Nanobody design against a Streptococcus loxodontisalivarius glycosyltransferase

The nanobody covers a patch of strands and adjoining loops on a glycosyltransferase from Streptococcus loxodontisalivarius. The surface combines aliphatic side chains and tyrosines with polar groups, several of them acidic. All structures and outcomes described here are computed predictions, and none has been checked at the bench.

Target sequence: MLVACKGSAKIQGTWKAQDPSDNNMKVVITDTSISIDGESSDYTQNGIGIVNGIHYYVIKLKDYDNYYSIIFPDSDDDVAIMLQIDDTDEPLQGSMILAMNKSETPDYTDYAEKYMDTSQ

Starting nanobody: QVQLVESGGGLVQAGGSLKVSCAASGRTISSFNMAWFRQAPGKEREFVSGIRGNGSTHYADSVKGRFTISRDNTKNTVSLQMDSLKPEDTAVYYCAAGFPLITRIGRPSSYYYWGQGTQVTVSS

Structure prediction before any mutation:
Amino acid sequence: MLVACKGSAKIQGTWKAQDPSDNNMKVVITDTSISIDGESSDYTQNGIGIVNGIHYYVIKLKDYDNYYSIIFPDSDDDVAIMLQIDDTDEPLQGSMILAMNKSETPDYTDYAEKYMDTSQ
Amino acid sequence: QVQLVESGGGLVQAGGSLKVSCAASGRTISSFNMAWFRQAPGKEREFVSGIRGNGSTHYADSVKGRFTISRDNTKNTVSLQMDSLKPEDTAVYYCAAGFPLITRIGRPSSYYYWGQGTQVTVSS
């Protein structure tokens, strides 16, 4: 499989998000850019897969050595989380930096409790 | 998880120089935006200088030309060289780390990992 350069349709769109400090923000993902409250960064999609039924999309910010996983941990496609990851071979291991939801403002703590504690 | 430990604070005369350093453990510092903040008694914590994961640097107007931020990825440290020190530079200096995608470089609430601080005192 070739590495995809553009973002998948599933991650694209406008997301409501909350970070670990309870800051609310708007995330807009196109096929080539990710914008947070109007501050845009270019990205490429460097991975896609499924682990234990959990779909994930690995993205890389241009000019940074940072990788992120956008993870759909629920059958509801409106529900996502974003991790900053250190190892693209472990795309579900990282620090959750955003709770994301297309329909409503997510609660970061509730998402972290529901989706990150499953590592046990 | 990232742990940050500052060092190098002390007492220095006005016009002198001092270097403070921040050692990071647990994760590589180039994965973060790193910043120095300072807080004098009775004042709010204020931005001093930052270095983004991509290497770009930023300075508060009050320290431009006098302070230099640097990063050593081999030692996993970020440092602040402070020259031409003034009594108004007296403060506790804090090292902070934030995630590059969501960090606003001069905003303290954007940083999730903080050191315990190191005291810098500039006497006349």

Residues are numbered sequentially along each chain, not by an antibody scheme. Each round makes substitutions in the parent, the best design so far, and is judged against it.

Round 1, N54L+L101P+Y112N, is predicted to be deleterious. In the parent, Leu101 of CDR3 lies against target Ile34, Ile36, Leu61, Tyr68, Met82 and Ile97, and its backbone hydrogen-bonds to Tyr68. Proline reaches target Tyr64 but loses Ile34, Met82 and Ile97, while the backbone bond passes to binder Pro100. The reduced hydrophobic contact may outweigh what Leu54 gains with target Asp65 and Asn112 with target Ser21.

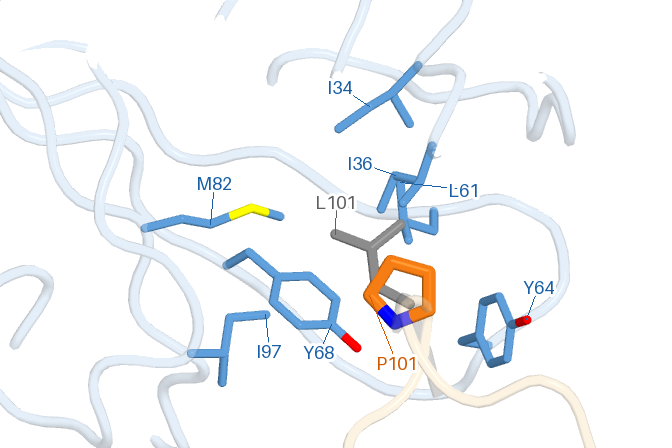
L101P, with the old side chain gray, the new one orange, and target residues including Ile36, Leu61 and Tyr68 blue. Dashes in these pictures mark polar contacts in a single prediction; the text counts only contacts that most of the models share.

In round 2, G53A+L101F+Y112H makes the nanobody less likely to bind, by the model. Phe101 keeps most of leucine's neighbors, trading target Ile97 for Tyr64, but lacks the backbone bond to Tyr68. Binder His112 preserves tyrosine's contacts, and Ala53 only grazes the target. A rigid ring may fit the hydrophobic cluster less well than leucine, though that substitution is not isolated.

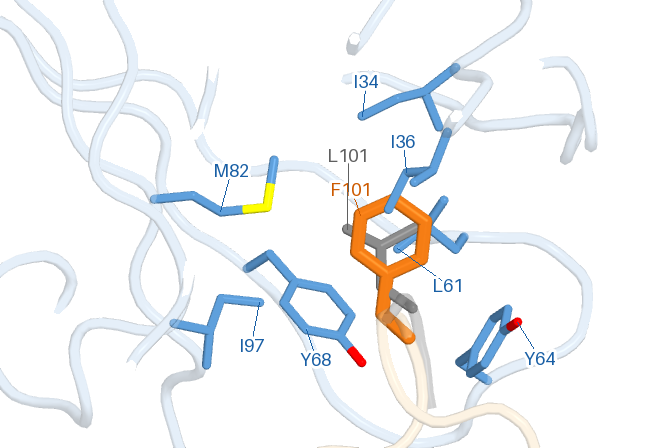
L101F among target Ile36, Leu61, Tyr64, Tyr68 and Ile97.

Round 3 brings S31Y+F99Y, which is predicted to be neutral, so the parent stays. In CDR1, Tyr31 rests against target Asp65 and Asn66, keeping serine's backbone bond to Asn66 but not the one to Gln84. In CDR3, Tyr99 meets target Gln84, Ser95 and Ile97 just as phenylalanine does, which suggests there is room for the hydroxyl.

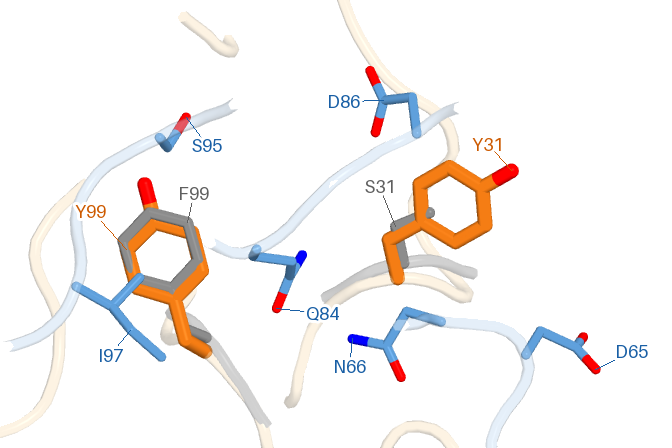
S31Y+F99Y with target Asp65, Asn66, Gln84, Ser95 and Ile97.

With P100F+L101F+S109N in round 4, the design is far less likely to bind, by the model. It has no reliable placement on the target, so only the old contacts can be read. The parent's Pro100 sits against target Tyr64 and Asn66, while its Ser109 is peripheral. Replacing a backbone-constraining proline and the adjacent leucine with bulky rings could distort this part of CDR3.

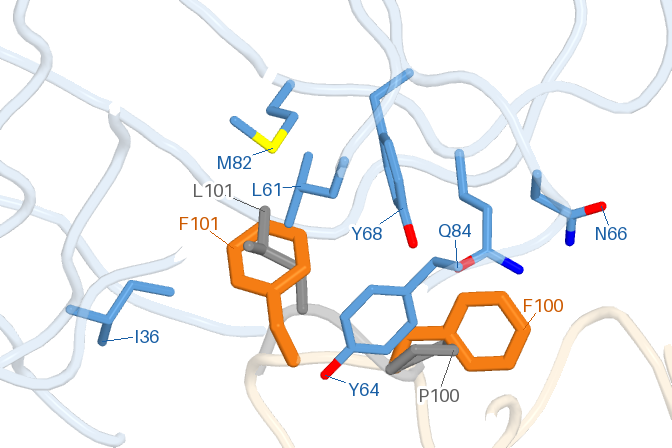
P100F+L101F near target Leu61, Tyr64, Asn66 and Tyr68.

R27K+N54R+F99I, in round 5, is predicted to be strongly deleterious, and the bound arrangement is uncertain. In the parent, Arg27 of CDR1 forms a salt bridge with target Asp86 and a hydrogen bond with Ser95. Lysine keeps the charge but offers fewer hydrogen-bond donors, Ile99 lacks the flat ring, and Arg54 adds bulk to CDR2. Any of these could contribute.

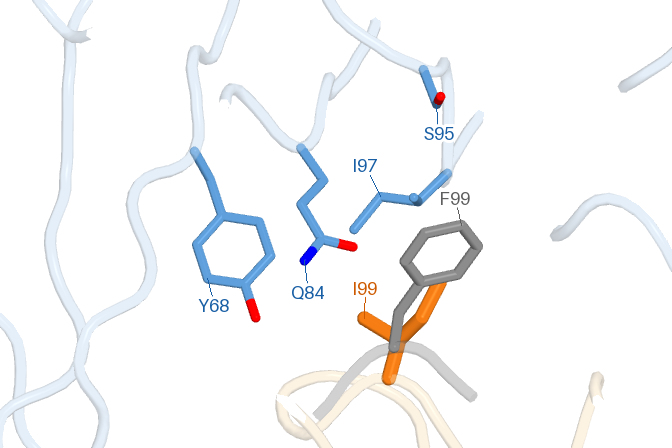
F99I beside target Tyr68, Gln84, Ser95 and Ile97.

Round 6 changes CDR2 with G53M+N54S, and by the model binding becomes much less likely. The parent's Gly53 skims target Tyr64, and its Asn54 lies against Asp63 and Tyr64. No dependable complex emerges for the variant. Methionine may be too long for the space glycine occupies, but a cost from serine cannot be excluded.

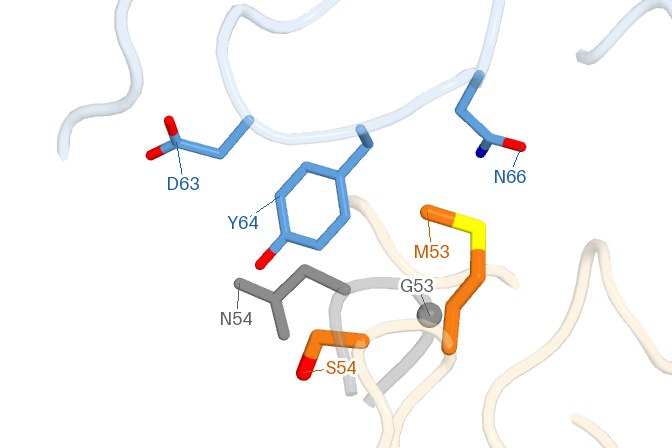
G53M+N54S with target Asp63, Tyr64 and Asn66.

For round 7, R52G+N54W+L101F, the predicted effect is severely deleterious, with the new contacts unresolved. Binder Arg52 has only marginal contact with target Glu39 and Tyr64, but its removal takes positive charge from an acidic neighborhood. The large rings at binder positions 54 and 101 might also crowd the interface.

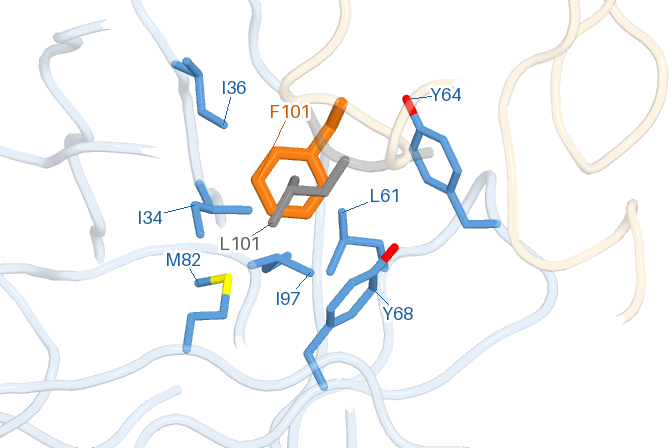
L101F with target Ile34, Ile36, Tyr68 and Met82.

Round 8, N54G+H58E+Y112H, is predicted to be beneficial and becomes the parent. Gly54 gives up asparagine's contacts with target Asp63 and Tyr64, and binder position 58 makes no lasting contact before or after. His112, like tyrosine, offers a polar ring that hydrogen-bonds to target Asp19 and leans on Pro20. Elsewhere, binder Ile102 gains target Asp19 and Met25, and binder Leu101 exchanges Ile34 for Tyr64. A trimmer CDR2 may let CDR3 settle differently, though no single substitution can be credited.

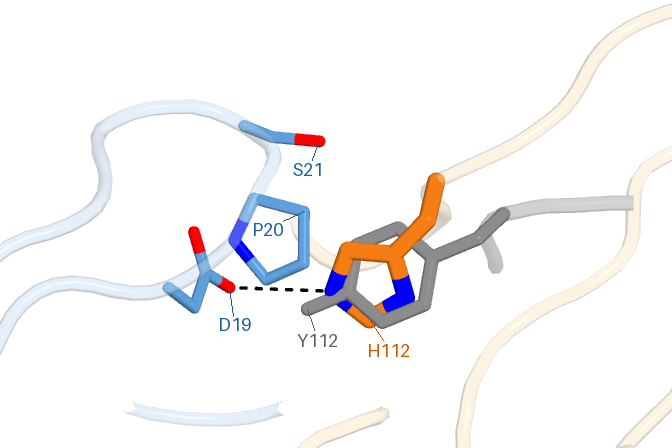
Y112H next to target Asp19, Pro20 and Ser21.

The round 9 variant, I102Q+S110T, is far less likely to bind, by the model, and cannot be placed with confidence. The parent's Ile102 nestles among target Asp19, Met25, Ile36, Ile97 and Leu98, whereas its Ser110 hardly reaches Asn23. Putting a polar amide into mostly nonpolar surroundings is the more plausible cause.

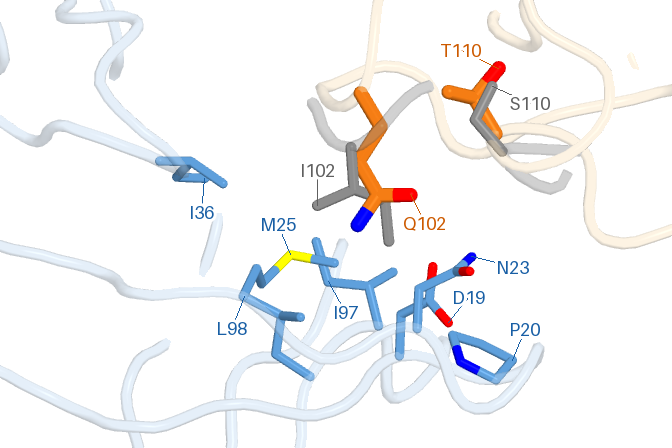
I102Q+S110T laid onto the parent's pose, with target Asn23, Met25, Ile36, Ile97 and Leu98.

In round 10, F99N+S109T is predicted to be highly deleterious. The parent's Phe99 spans target Pro20, Ser95 and Ile97, and its Ser109 now makes a backbone hydrogen bond to target Asn23. The variant's contacts are unknown, but small, polar asparagine probably cannot replace the ring, and branched threonine may disturb the loop backbone.

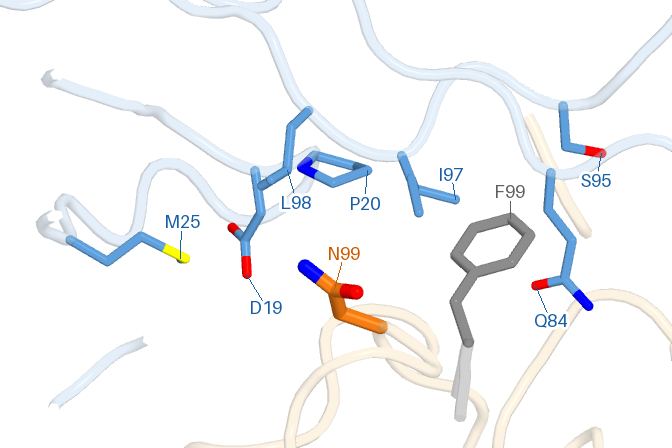
F99N amid target Pro20, Gln84, Ser95 and Ile97.

Round 11 combines S31Y+R104Y+S109L, leaving the design much less likely to bind, by the model, and without a trustworthy pose. In the parent's CDR3, Arg104 forms a salt bridge with target Glu39 and a hydrogen bond to the backbone of Ile36. Tyrosine cannot supply that charge. Since Tyr31 is tolerated in round 3, suspicion falls on Tyr104 or Leu109.

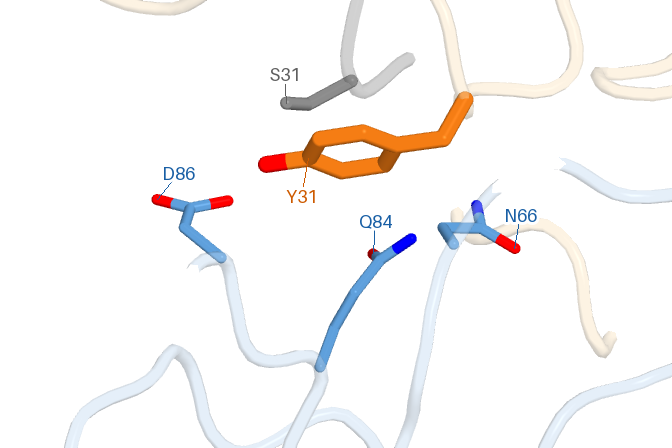
S31Y near target Asn66, Gln84 and Asp86.

P100T+S109Q+H112N follows in round 12 and is predicted to be strongly deleterious. It removes two binder rings, Pro100 against target Tyr64 and His112 against target Pro20, and no clear binding mode remains. As in round 4, losing proline may loosen CDR3, although other substitutions accompany it both times.

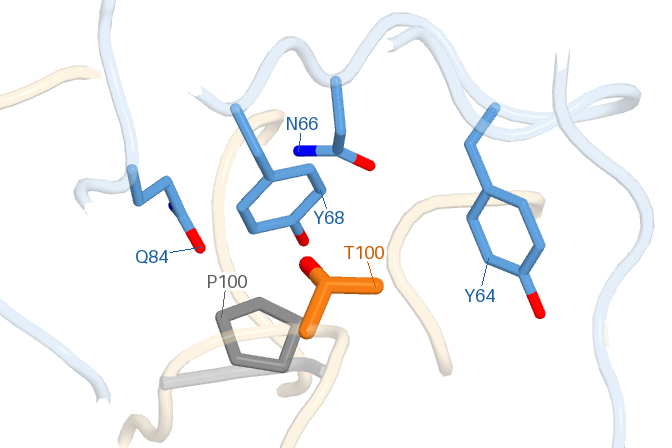
P100T with target Tyr64, Asn66, Tyr68 and Gln84.

With G53D+F99Y in round 13, the design is more likely to bind, by the model, and both substitutions carry forward. Tyr99 retains phenylalanine's contacts with target Pro20, Ser95 and Ile97. Asp53 puts a negative charge close to target Asp65, which glycine only brushes, and this would ordinarily be unfavorable. The contacts do not explain the gain.

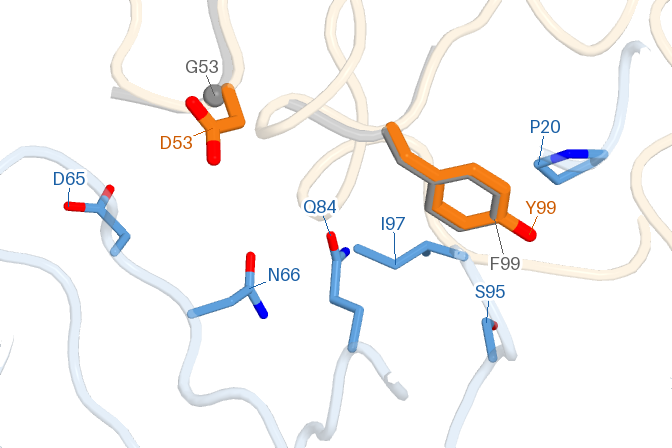
G53D+F99Y with target Pro20, Asp65, Ser95 and Ile97.

Round 14, Y99F+S110G, is predicted to be deleterious. The restored Phe99 keeps target Ser95 and Ile97 but misses Pro20, and Gly110 loses serine's faint contact with target Asn23. Binder Ile102 also loses target Met25, and binder His112 its bond to Asp19, although Arg104 gains a salt bridge with target Asp37. Either the missing hydroxyl or glycine's flexibility could shift CDR3.

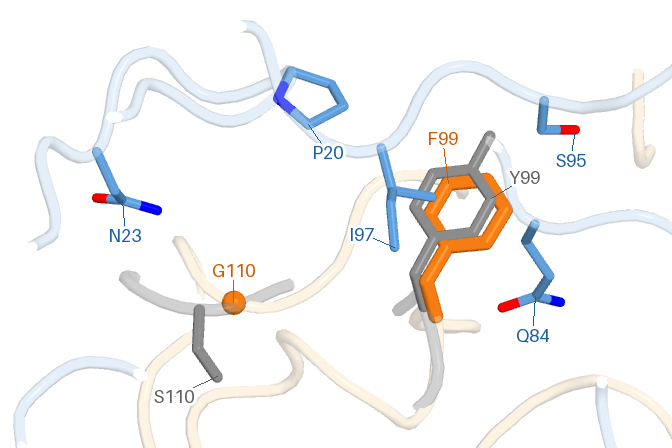
Y99F+S110G beside target Pro20, Asn23, Ser95 and Ile97.

In round 15, S31Y+S109H is predicted to be beneficial and is kept. Tyr31 retains serine's backbone bond to target Gln84, lies against Gln84 and Ser95, and adds hydrogen bonds to Ser95 and the Gln84 backbone. His109 preserves the backbone bond to target Asn23, while binder Arg27 trades its Ser95 bond for a salt bridge with Asp86. Tyr31 sits differently than in round 3, which may explain the gain, though His109 could contribute.

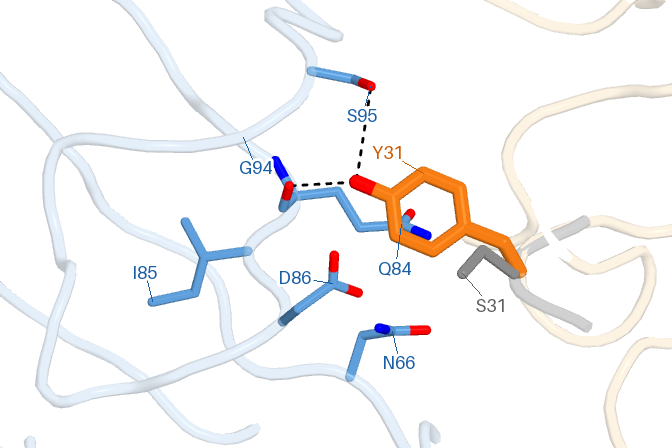
S31Y among target Asn66, Gln84, Asp86 and Ser95.

The best design overall is that of round 15, which carries S31Y+G53D+N54G+H58E+F99Y+S109H+Y112H. By the model, it is far more likely to bind than the starting nanobody.

Final sequence: QVQLVESGGGLVQAGGSLKVSCAASGRTISYFNMAWFRQAPGKEREFVSGIRDGGSTEYADSVKGRFTISRDNTKNTVSLQMDSLKPEDTAVYYCAAGYPLITRIGRPHSYHYWGQGTQVTVSS

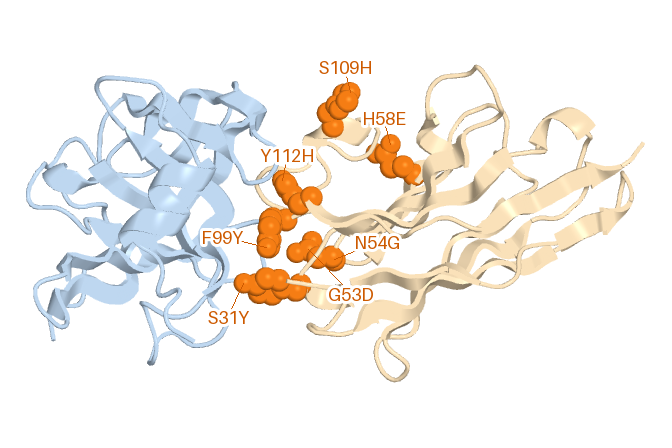
The whole final complex, with the target pale blue, the binder pale orange, and side chains that differ from the start as orange spheres.

On this target, the predictions favor a binder led by CDR3. Its aliphatic Leu101 and Ile102 cover the target's hydrophobic patch of Met25, Ile36, Leu61, Tyr68, Ile97 and Leu98, preceded by an aromatic ring at 99 and proline at 100. Around that core, they favor binder arginines at 27 and 104 facing target Asp86 and Glu39, a polar ring at 112 by target Asp19 and Pro20, and tyrosine at 31 where it can reach target Gln84 and Ser95. Binder positions 109 and 111 add backbone hydrogen bonds to target Asn23 and Ser21.

The predictions disfavor designs with proline or phenylalanine at 101, glutamine at 102, a nonaromatic residue at 99, large side chains at 53 or 54, or the loss of Pro100 or Arg104. Because every round changes several residues at once, these single-position preferences remain inferences.